# Recognition of a Legionella hydrolase by a minibinder

Target, an alpha/beta hydrolase family protein from Legionella spiritensis: MKKKAVLVIAPIMPDSSEMAGIAASLSFLTPFCDLELLDPLTVIDQSLPDTAYYEAWQQQIADYSGQYDAFIGFAFGGVILQQCFSVLENYSRPVLLLSAPTFADETLSRTLRQVVTCCEADQLEQGLSLLYRHVYHPNPQPFSDWSSLDRPDAKKRMITGLRRVLATDSSAIVRSTTHPHLHLIGACSDLVNANNVIPPATGKLVIVPKASMRVLQDNPSFCKPLIQEVLCGET

Starting minibinder, 85 residues: MLSLRLSEEARRRIHRGLRELADRASELGGKLEVNLRIPSPEDAYAKLKFTLGGRTYRIRAKLDERSLEEAIREMERIKEEVARR

Predicted structure:
Amino acid sequence: MKKKAVLVIAPIMPDSSEMAGIAASLSFLTPFCDLELLDPLTVIDQSLPDTAYYEAWQQQIADYSGQYDAFIGFAFGGVILQQCFSVLENYSRPVLLLSAPTFADETLSRTLRQVVTCCEADQLEQGLSLLYRHVYHPNPQPFSDWSSLDRPDAKKRMITGLRRVLATDSSAIVRSTTHPHLHLIGACSDLVNANNVIPPATGKLVIVPKASMRVLQDNPSFCKPLIQEVLCGET
Amino acid sequence: MLSLRLSEEARRRIHRGLRELADRASELGGKLEVNLRIPSPEDAYAKLKFTLGGRTYRIRAKLDERSLEEAIREMERIKEEVARR
């Protein structure tokens, strides 16, 4: 039997090595799915204006829809997928969003602007600590050794990626799309929550109990059956 | 109990390996784009696009130490080739 091919679009990361954690969180799917994990900051030129940027992503997602059976978007990866619903509607591919804001409300905007300010002021580690403190909230942030990062590249990645999130509002698209999707957000998440997410018109917005923004890592027993049902059509 | 097929040790090894690749690509003056492909629980590898001197080179690396070293040596060979042009 041919496994389902699943494209996973990762969040904004200071470098691609953080995809290791995404891979670990999805390992329960590897008996059933052939996974490809994509670092979105390396695919489309981050210097493009927003309209051209998302038109390029729409073309890329159209190409991927001929190659992959399903899509998962973590945070920024989910922002990208929301911007691409007009294309996804043509291909009937399941879509899973994990903690993906539809727009940047006041609270999310304030936090992300603070992170960008830190990165611009050459305080990369301070900016990353601030970001991840919120990503892990209410759980303690684990120690991370950022000393080996390529600092100019990591700063550019964080600044351009987060500015993209700040400038993106997918509300009209998400309200109008009939494309079924599952969106999981953490009950305790203070970055991505009901204030900045538009529920699917077709499908479900599910609040994951006892979870930060990291829903799959924080409550895997709750998330796994829902994800398997969407991707594999079974529980 | 454990929802992960990858051990915590394997996760750390993958993370470190990907960082080493990115570090080396930067030291050589190139740009590295990384995707992870996991066709099965046992078969994870990195799909690398290394851009240097206006050209992009595609490298595959399994995530063991030997394969990562071979990918690094391939990037070094590409640097030497570009320097000769």

The target site has two main parts. A helical face runs from Ser16 to Thr30, with small side chains at Ala20, Gly21, Ala23 and Ala24, and acidic Asp15 and Glu18 near its start. Beside it lies a strand edge, Cys33 to Leu38. The binder lays its first helix against the helical face, while its first strand pairs with the edge through backbone hydrogen bonds from binder Leu36 and Ile38 to target Leu37 and Leu35.

All structures and binding changes described here are computed, not measured. Each step mutates the working design, the best binder so far.

## Step 1: Lys47→Arg

Lys47→Arg is expected to weaken binding greatly. Either side chain forms a salt bridge from the binder's second strand to target Glu36. Elsewhere, however, contacts with target Glu18, Lys3 and Thr30 are lost, suggesting that the bulkier arginine shifts the binder. Lys47 stays.

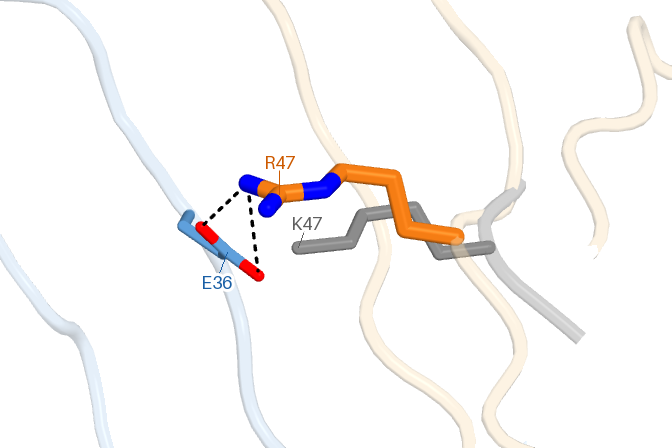
Lys47→Arg beside target Glu36, with the old side chain gray, the new one orange and the target blue. Each close-up shows one of several predicted models, with close polar atoms joined by dashes; a bond that most other predictions lack is treated as absent in the text.

## Step 2: Leu4→Asn + Glu33→Thr + Leu36→Asn

For this combination, the prediction is much weaker binding. Binder Leu4 originally grazes target Ser27, Glu33 meets Thr42, and Leu36 lies against Met19 and Leu37. The variant cannot be placed reliably and is dropped. Polar asparagine at position 36 may suit its hydrophobic neighbours poorly, although its effect is not isolated.

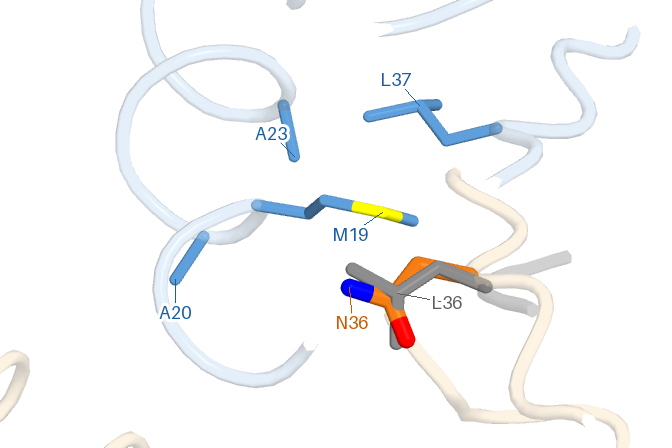
Leu36→Asn with target Met19, Ala20, Ala23 and Leu37.

## Step 3: Leu36→Phe + Ile38→Val

In this variant, modelled binding is far weaker than in the working design. The strand pairing survives, binder Phe36 additionally reaches target Ala20, and Val38 trades target Ala23 for Leu35. The binder helix, though, loses contacts with target Ala20 and Ala24, perhaps because the aromatic ring wedges it away. Neither mutation is kept.

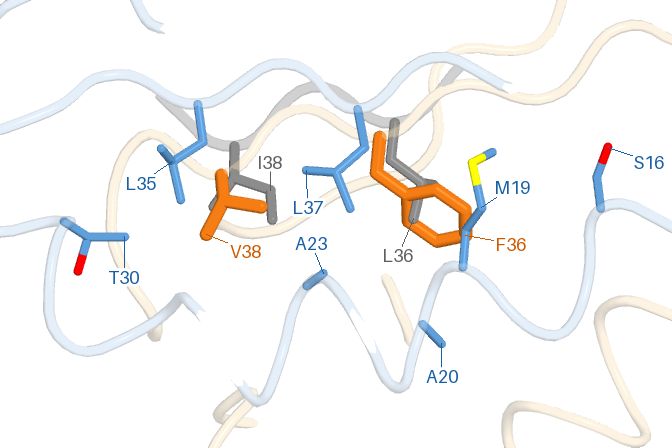
Leu36→Phe + Ile38→Val with target Met19, Ala20, Ala23, Thr30, Leu35 and Leu37.

## Step 4: Arg19→Leu

Introduce Arg19→Leu and predicted binding declines sharply. From the binder helix, leucine touches target Asp15 and Ser17 but cannot reproduce arginine's salt bridge to Asp15, and contacts with target Ala20 and Met19 lapse elsewhere. A hydrocarbon side chain probably fits this polar patch badly. Arg19 remains.

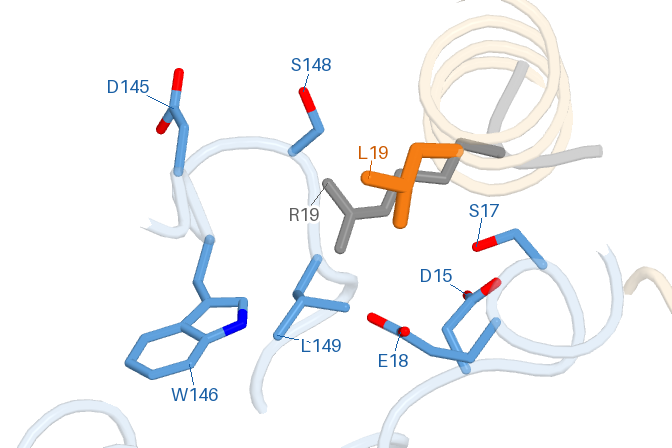
Arg19→Leu with target Asp15, Ser17, Glu18 and Ser148.

## Step 5: Lys31→Gln

Introduced into the binder's first strand, Lys31→Gln lowers the computed affinity. Neither residue engages the target consistently. Binder Asn35 loses its contact with target Leu38, but the contacts offer no clear explanation. The mutation is discarded.

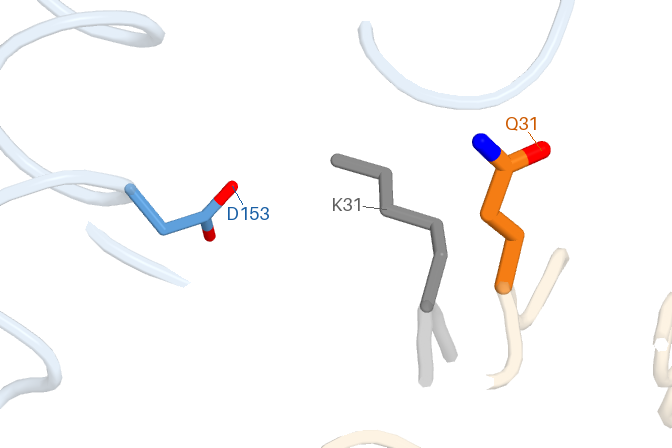
Lys31→Gln with target Asp153.

## Step 6: Ile38→Pro

The expectation is that Ile38→Pro weakens binding severely. Isoleucine rests against target Ala23 and Thr30 and pairs with the backbone of Leu35. Proline lacks an amide hydrogen and distorts strands, so it plausibly breaks that pairing, though no dependable bound structure emerges to show this. Proline is rejected.

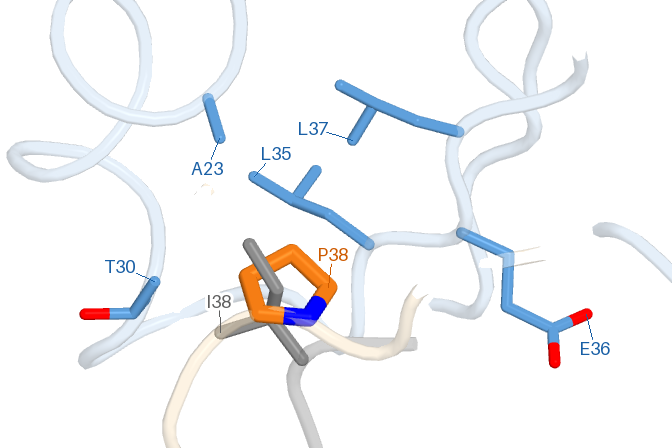
Ile38→Pro with target Ala23, Thr30 and Leu35 to Leu37.

## Step 7: Leu18→Gln + Leu36→Phe + Pro41→Gly

Here the computed verdict is a large loss of binding. The mutations alter binder positions that meet target Ser17 (Leu18), Met19 and Leu37 (Leu36), and Thr30 and Pro31 (Pro41). Crowding by phenylalanine or a looser loop could contribute, but the variant's placement is too uncertain to tell. None is carried forward.

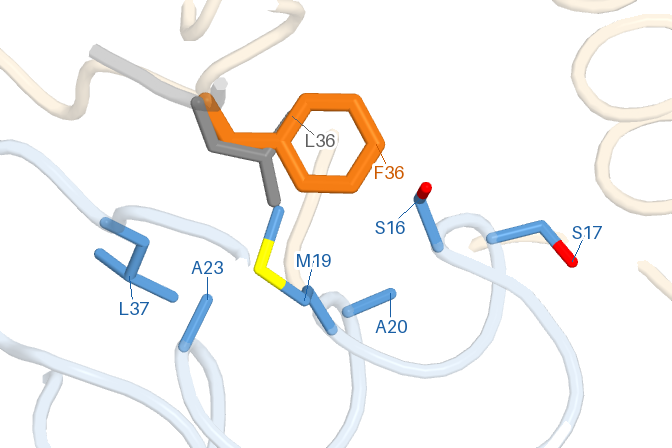
Leu36→Phe with target Met19, Ala20, Ala23 and Leu37.

## Step 8: His15→Lys + Ile38→Val

With this pair, predicted binding is stronger than in the working design. On the binder helix, His15 hydrogen-bonds to target Ser17 and Glu18; lysine still lies against Ser17 and forms a salt bridge with Glu18. Binder Val38 gives up isoleucine's side-chain contacts but preserves the backbone pairing. Binder Val34 leaves target Met19 and gains a backbone hydrogen bond to Asp39, while binder Glu33 reaches target Val43.

The charge pair and extended strand pairing are likely sources of the gain, though neither mutation is tested alone. Both enter the working design.

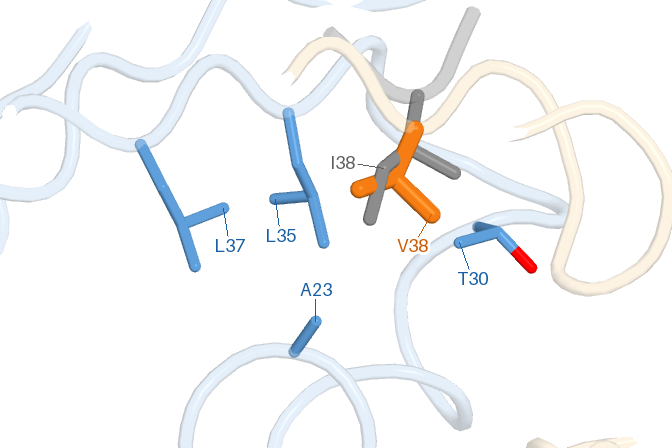
Ile38→Val with target Ala23, Thr30, Leu35 and Leu37.

## Step 9: Leu2→Trp + Pro39→Ser

Make these two loop mutations and modelled binding declines. Binder position 2 has no persistent target contact either way. Ser39 retains the backbone hydrogen bond to target Lys3 and adds a bond to Asp34, and binder Arg19 gains one to target Ser17. The newly acquired contacts with target Asp39 and Val43 disappear, however, which may outweigh the additions. The pair is set aside.

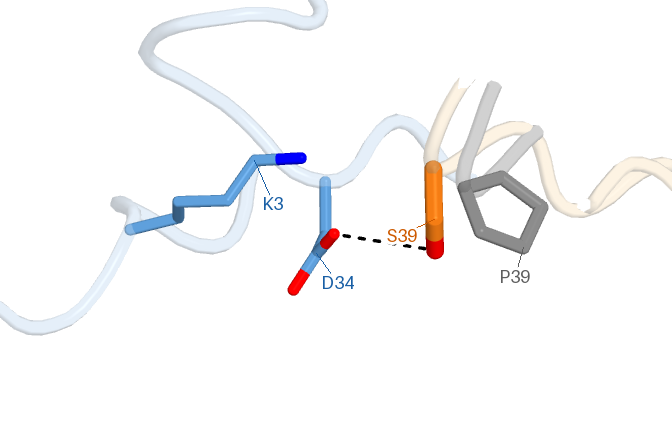
Pro39→Ser with target Lys3 and Asp34.

## Step 10: Lys15→Arg

Placed in the binder helix, Lys15→Arg compromises predicted affinity. Arginine keeps both the contact with target Ser17 and the salt bridge to Glu18. Binder Ser26 loses its hydrogen bond to target Asp150, and Leu36 its side-chain contact with target Leu37, but these changes need not be the cause. Lys15 stays.

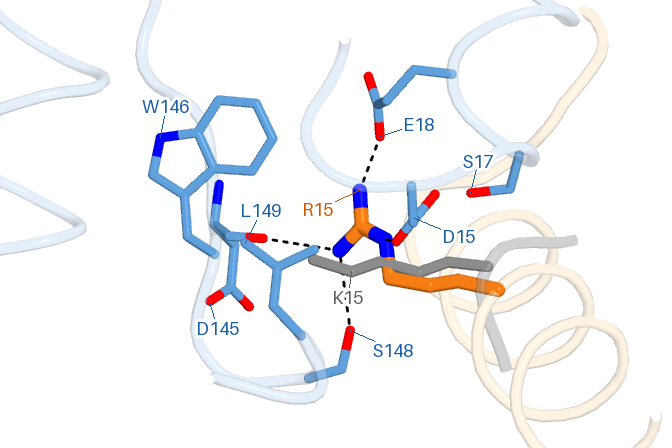
Lys15→Arg, with the old binder laid onto the new pose, near target Asp15, Ser17 and Glu18.

## Step 11: Asn35→Gly

Asn35→Gly is expected to strengthen binding. This binder strand position gives up its hydrogen bond and side-chain contact with target Glu36 and now only brushes Met19, Leu37 and Leu38. Binder Glu33 gains contact with target Leu38, so removing the side chain may let the strands settle together. The same Asp150 and Leu37 contacts vanish as in step 10, making them a poor explanation of that result. Gly35 is adopted.

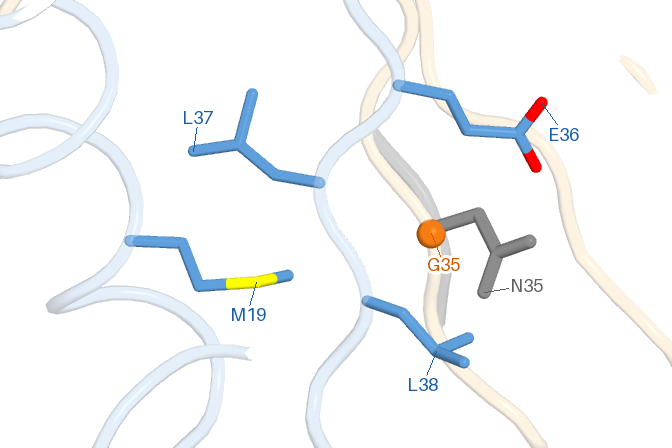
Asn35→Gly with target Met19, Glu36, Leu37 and Leu38.

## Step 12: Arg19→Gln

For Arg19→Gln, the prediction is essentially unchanged binding. Glutamine forfeits the salt bridge to target Asp15 but keeps arginine's hydrogen bonds to Ser17 and Ser148. Set beside the leucine of step 4, tried in an earlier design, this suggests that hydrogen bonding matters more here than charge. The working design keeps Arg19.

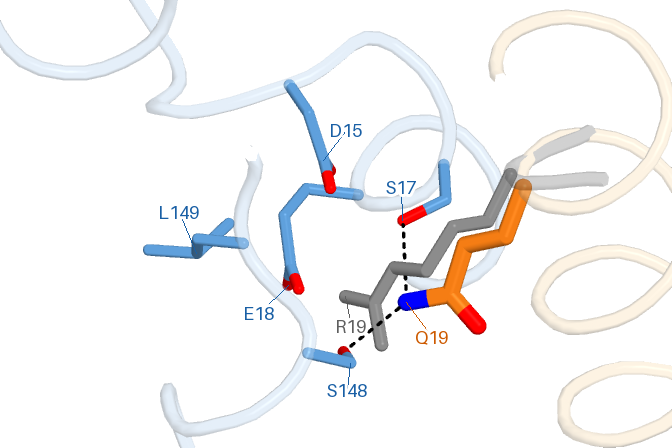
Arg19→Gln with target Asp15, Ser17 and Ser148.

## Step 13: Ser7→Val + Arg11→Glu + Glu33→Gly

In this variant, computed binding is stronger than in the working design. On the binder helix, Ser7 has no lasting contact, whereas valine covers target Ala24 and Ser27. Glu11 spreads across target Ala20, Gly21 and Ala24, where arginine meets only Ala20. In the strand, Gly33 relinquishes target Leu38 and merely skims Thr42 and Val43.

Binder Leu2 and Val34 also gain contact with target Ser27 and Met19 respectively, while binder Leu6 leaves target Ala23 and Ala24. A closer fit to the helical face is a reasonable inference, but the credit cannot be divided. All three mutations are kept.

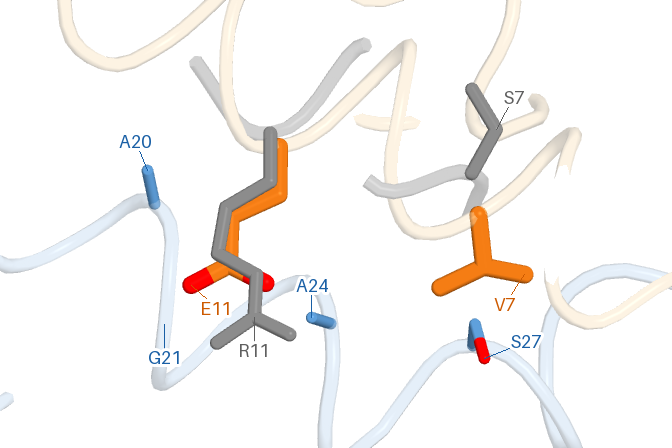
Ser7→Val + Arg11→Glu with target Ala20, Gly21, Ala24 and Ser27.

## Step 14: Lys15→Glu + Leu32→Gln + Pro39→His

Introduce these mutations and predicted binding falls. Binder Glu15 loses the salt bridge to target Glu18 and brings negative charge to an acidic patch. Gln32, like leucine, hardly reaches target Thr42, while His39 adds hydrogen bonds to target Lys3 and Asp34. Other contacts shift from target Met19 and Thr30 to Thr42 and Glu36. Charge reversal is the likeliest cause, though unproven, and the variant is dropped.

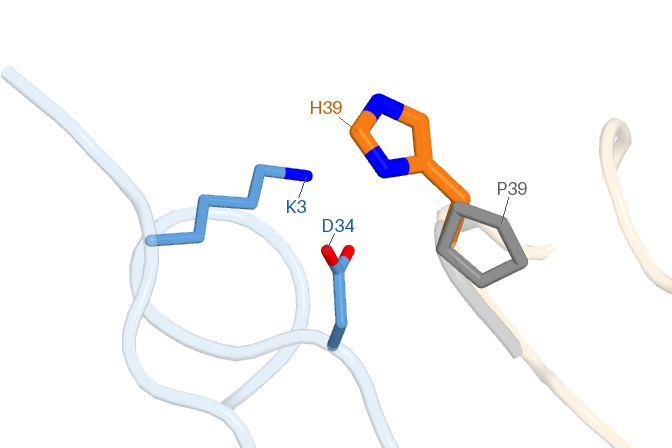
Pro39→His with target Lys3 and Asp34.

## Step 15: Leu18→Phe + Arg37→Gln + Val38→Ala

Together, these mutations greatly reduce modelled affinity. Binder Phe18 extends beyond target Ser17 to Ser16 and Met19. Gln37 exchanges the salt bridge with target Asp34 for hydrogen bonds to Asp34 and the Leu35 backbone, and Ala38 maintains the strand pairing. Binder Glu11 loses target Ala24, and Val34 loses target Met19. Added bulk, lost charge and alanine's low strand propensity may all contribute. None is retained.

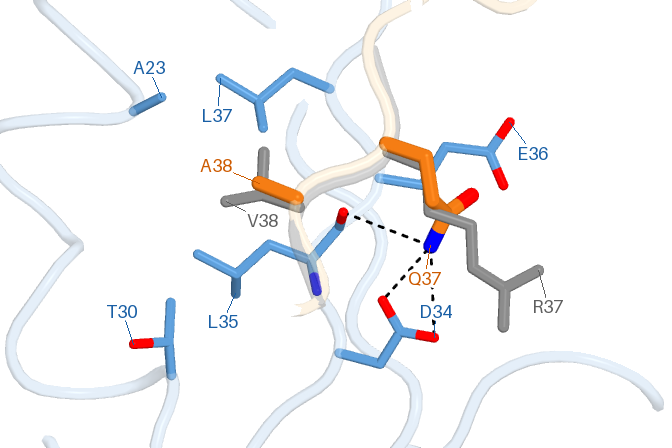
Arg37→Gln + Val38→Ala with target Ala23, Thr30 and Asp34 to Leu37.

## The final design

The best design is that of step 13, predicted to bind far better than the start and modelled with a confident interface. It carries Ser7→Val + Arg11→Glu + His15→Lys + Glu33→Gly + Asn35→Gly + Ile38→Val.

Final sequence: MLSLRLVEEAERRIKRGLRELADRASELGGKLGVGLRVPSPEDAYAKLKFTLGGRTYRIRAKLDERSLEEAIREMERIKEEVARR

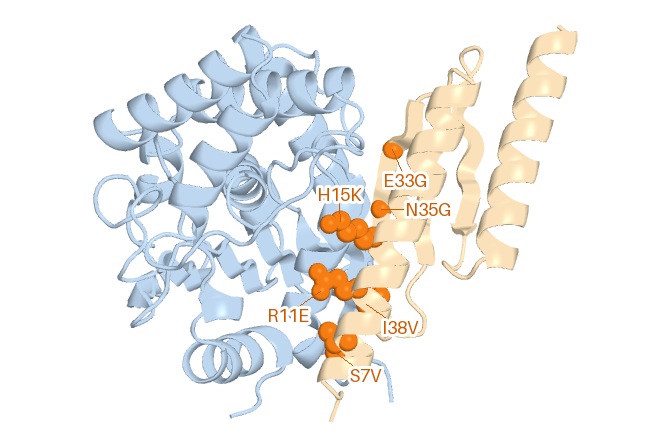
The final complex, with the target pale blue, the binder pale orange and side chains that differ from the start as orange spheres.

## What the target asks of a binder

The predictions favor a binder strand whose positions 34, 36 and 38 pair with the backbone of target Asp39, Leu37 and Leu35. Moderate aliphatic side chains suit these positions, with glycine at 35 and room for it at 33. Binder Arg37 and Lys47 complement target Asp34 and Glu36.

On the binder helix, they favor side chains that lie close against the alanine-rich face, as Val7, Glu11 and Ile14 do. Position 15 prefers lysine opposite target Glu18, and position 19 a hydrogen-bonding residue, arginine or glutamine, for target Ser17 and Ser148.

The predictions disfavor proline at binder position 38, leucine at 19, glutamine at 31, and even the conservative arginine at 15 or 47. On evidence from combined mutations only, they also discourage an acid at 15 and aromatic or polar replacements for Leu18 and Leu36.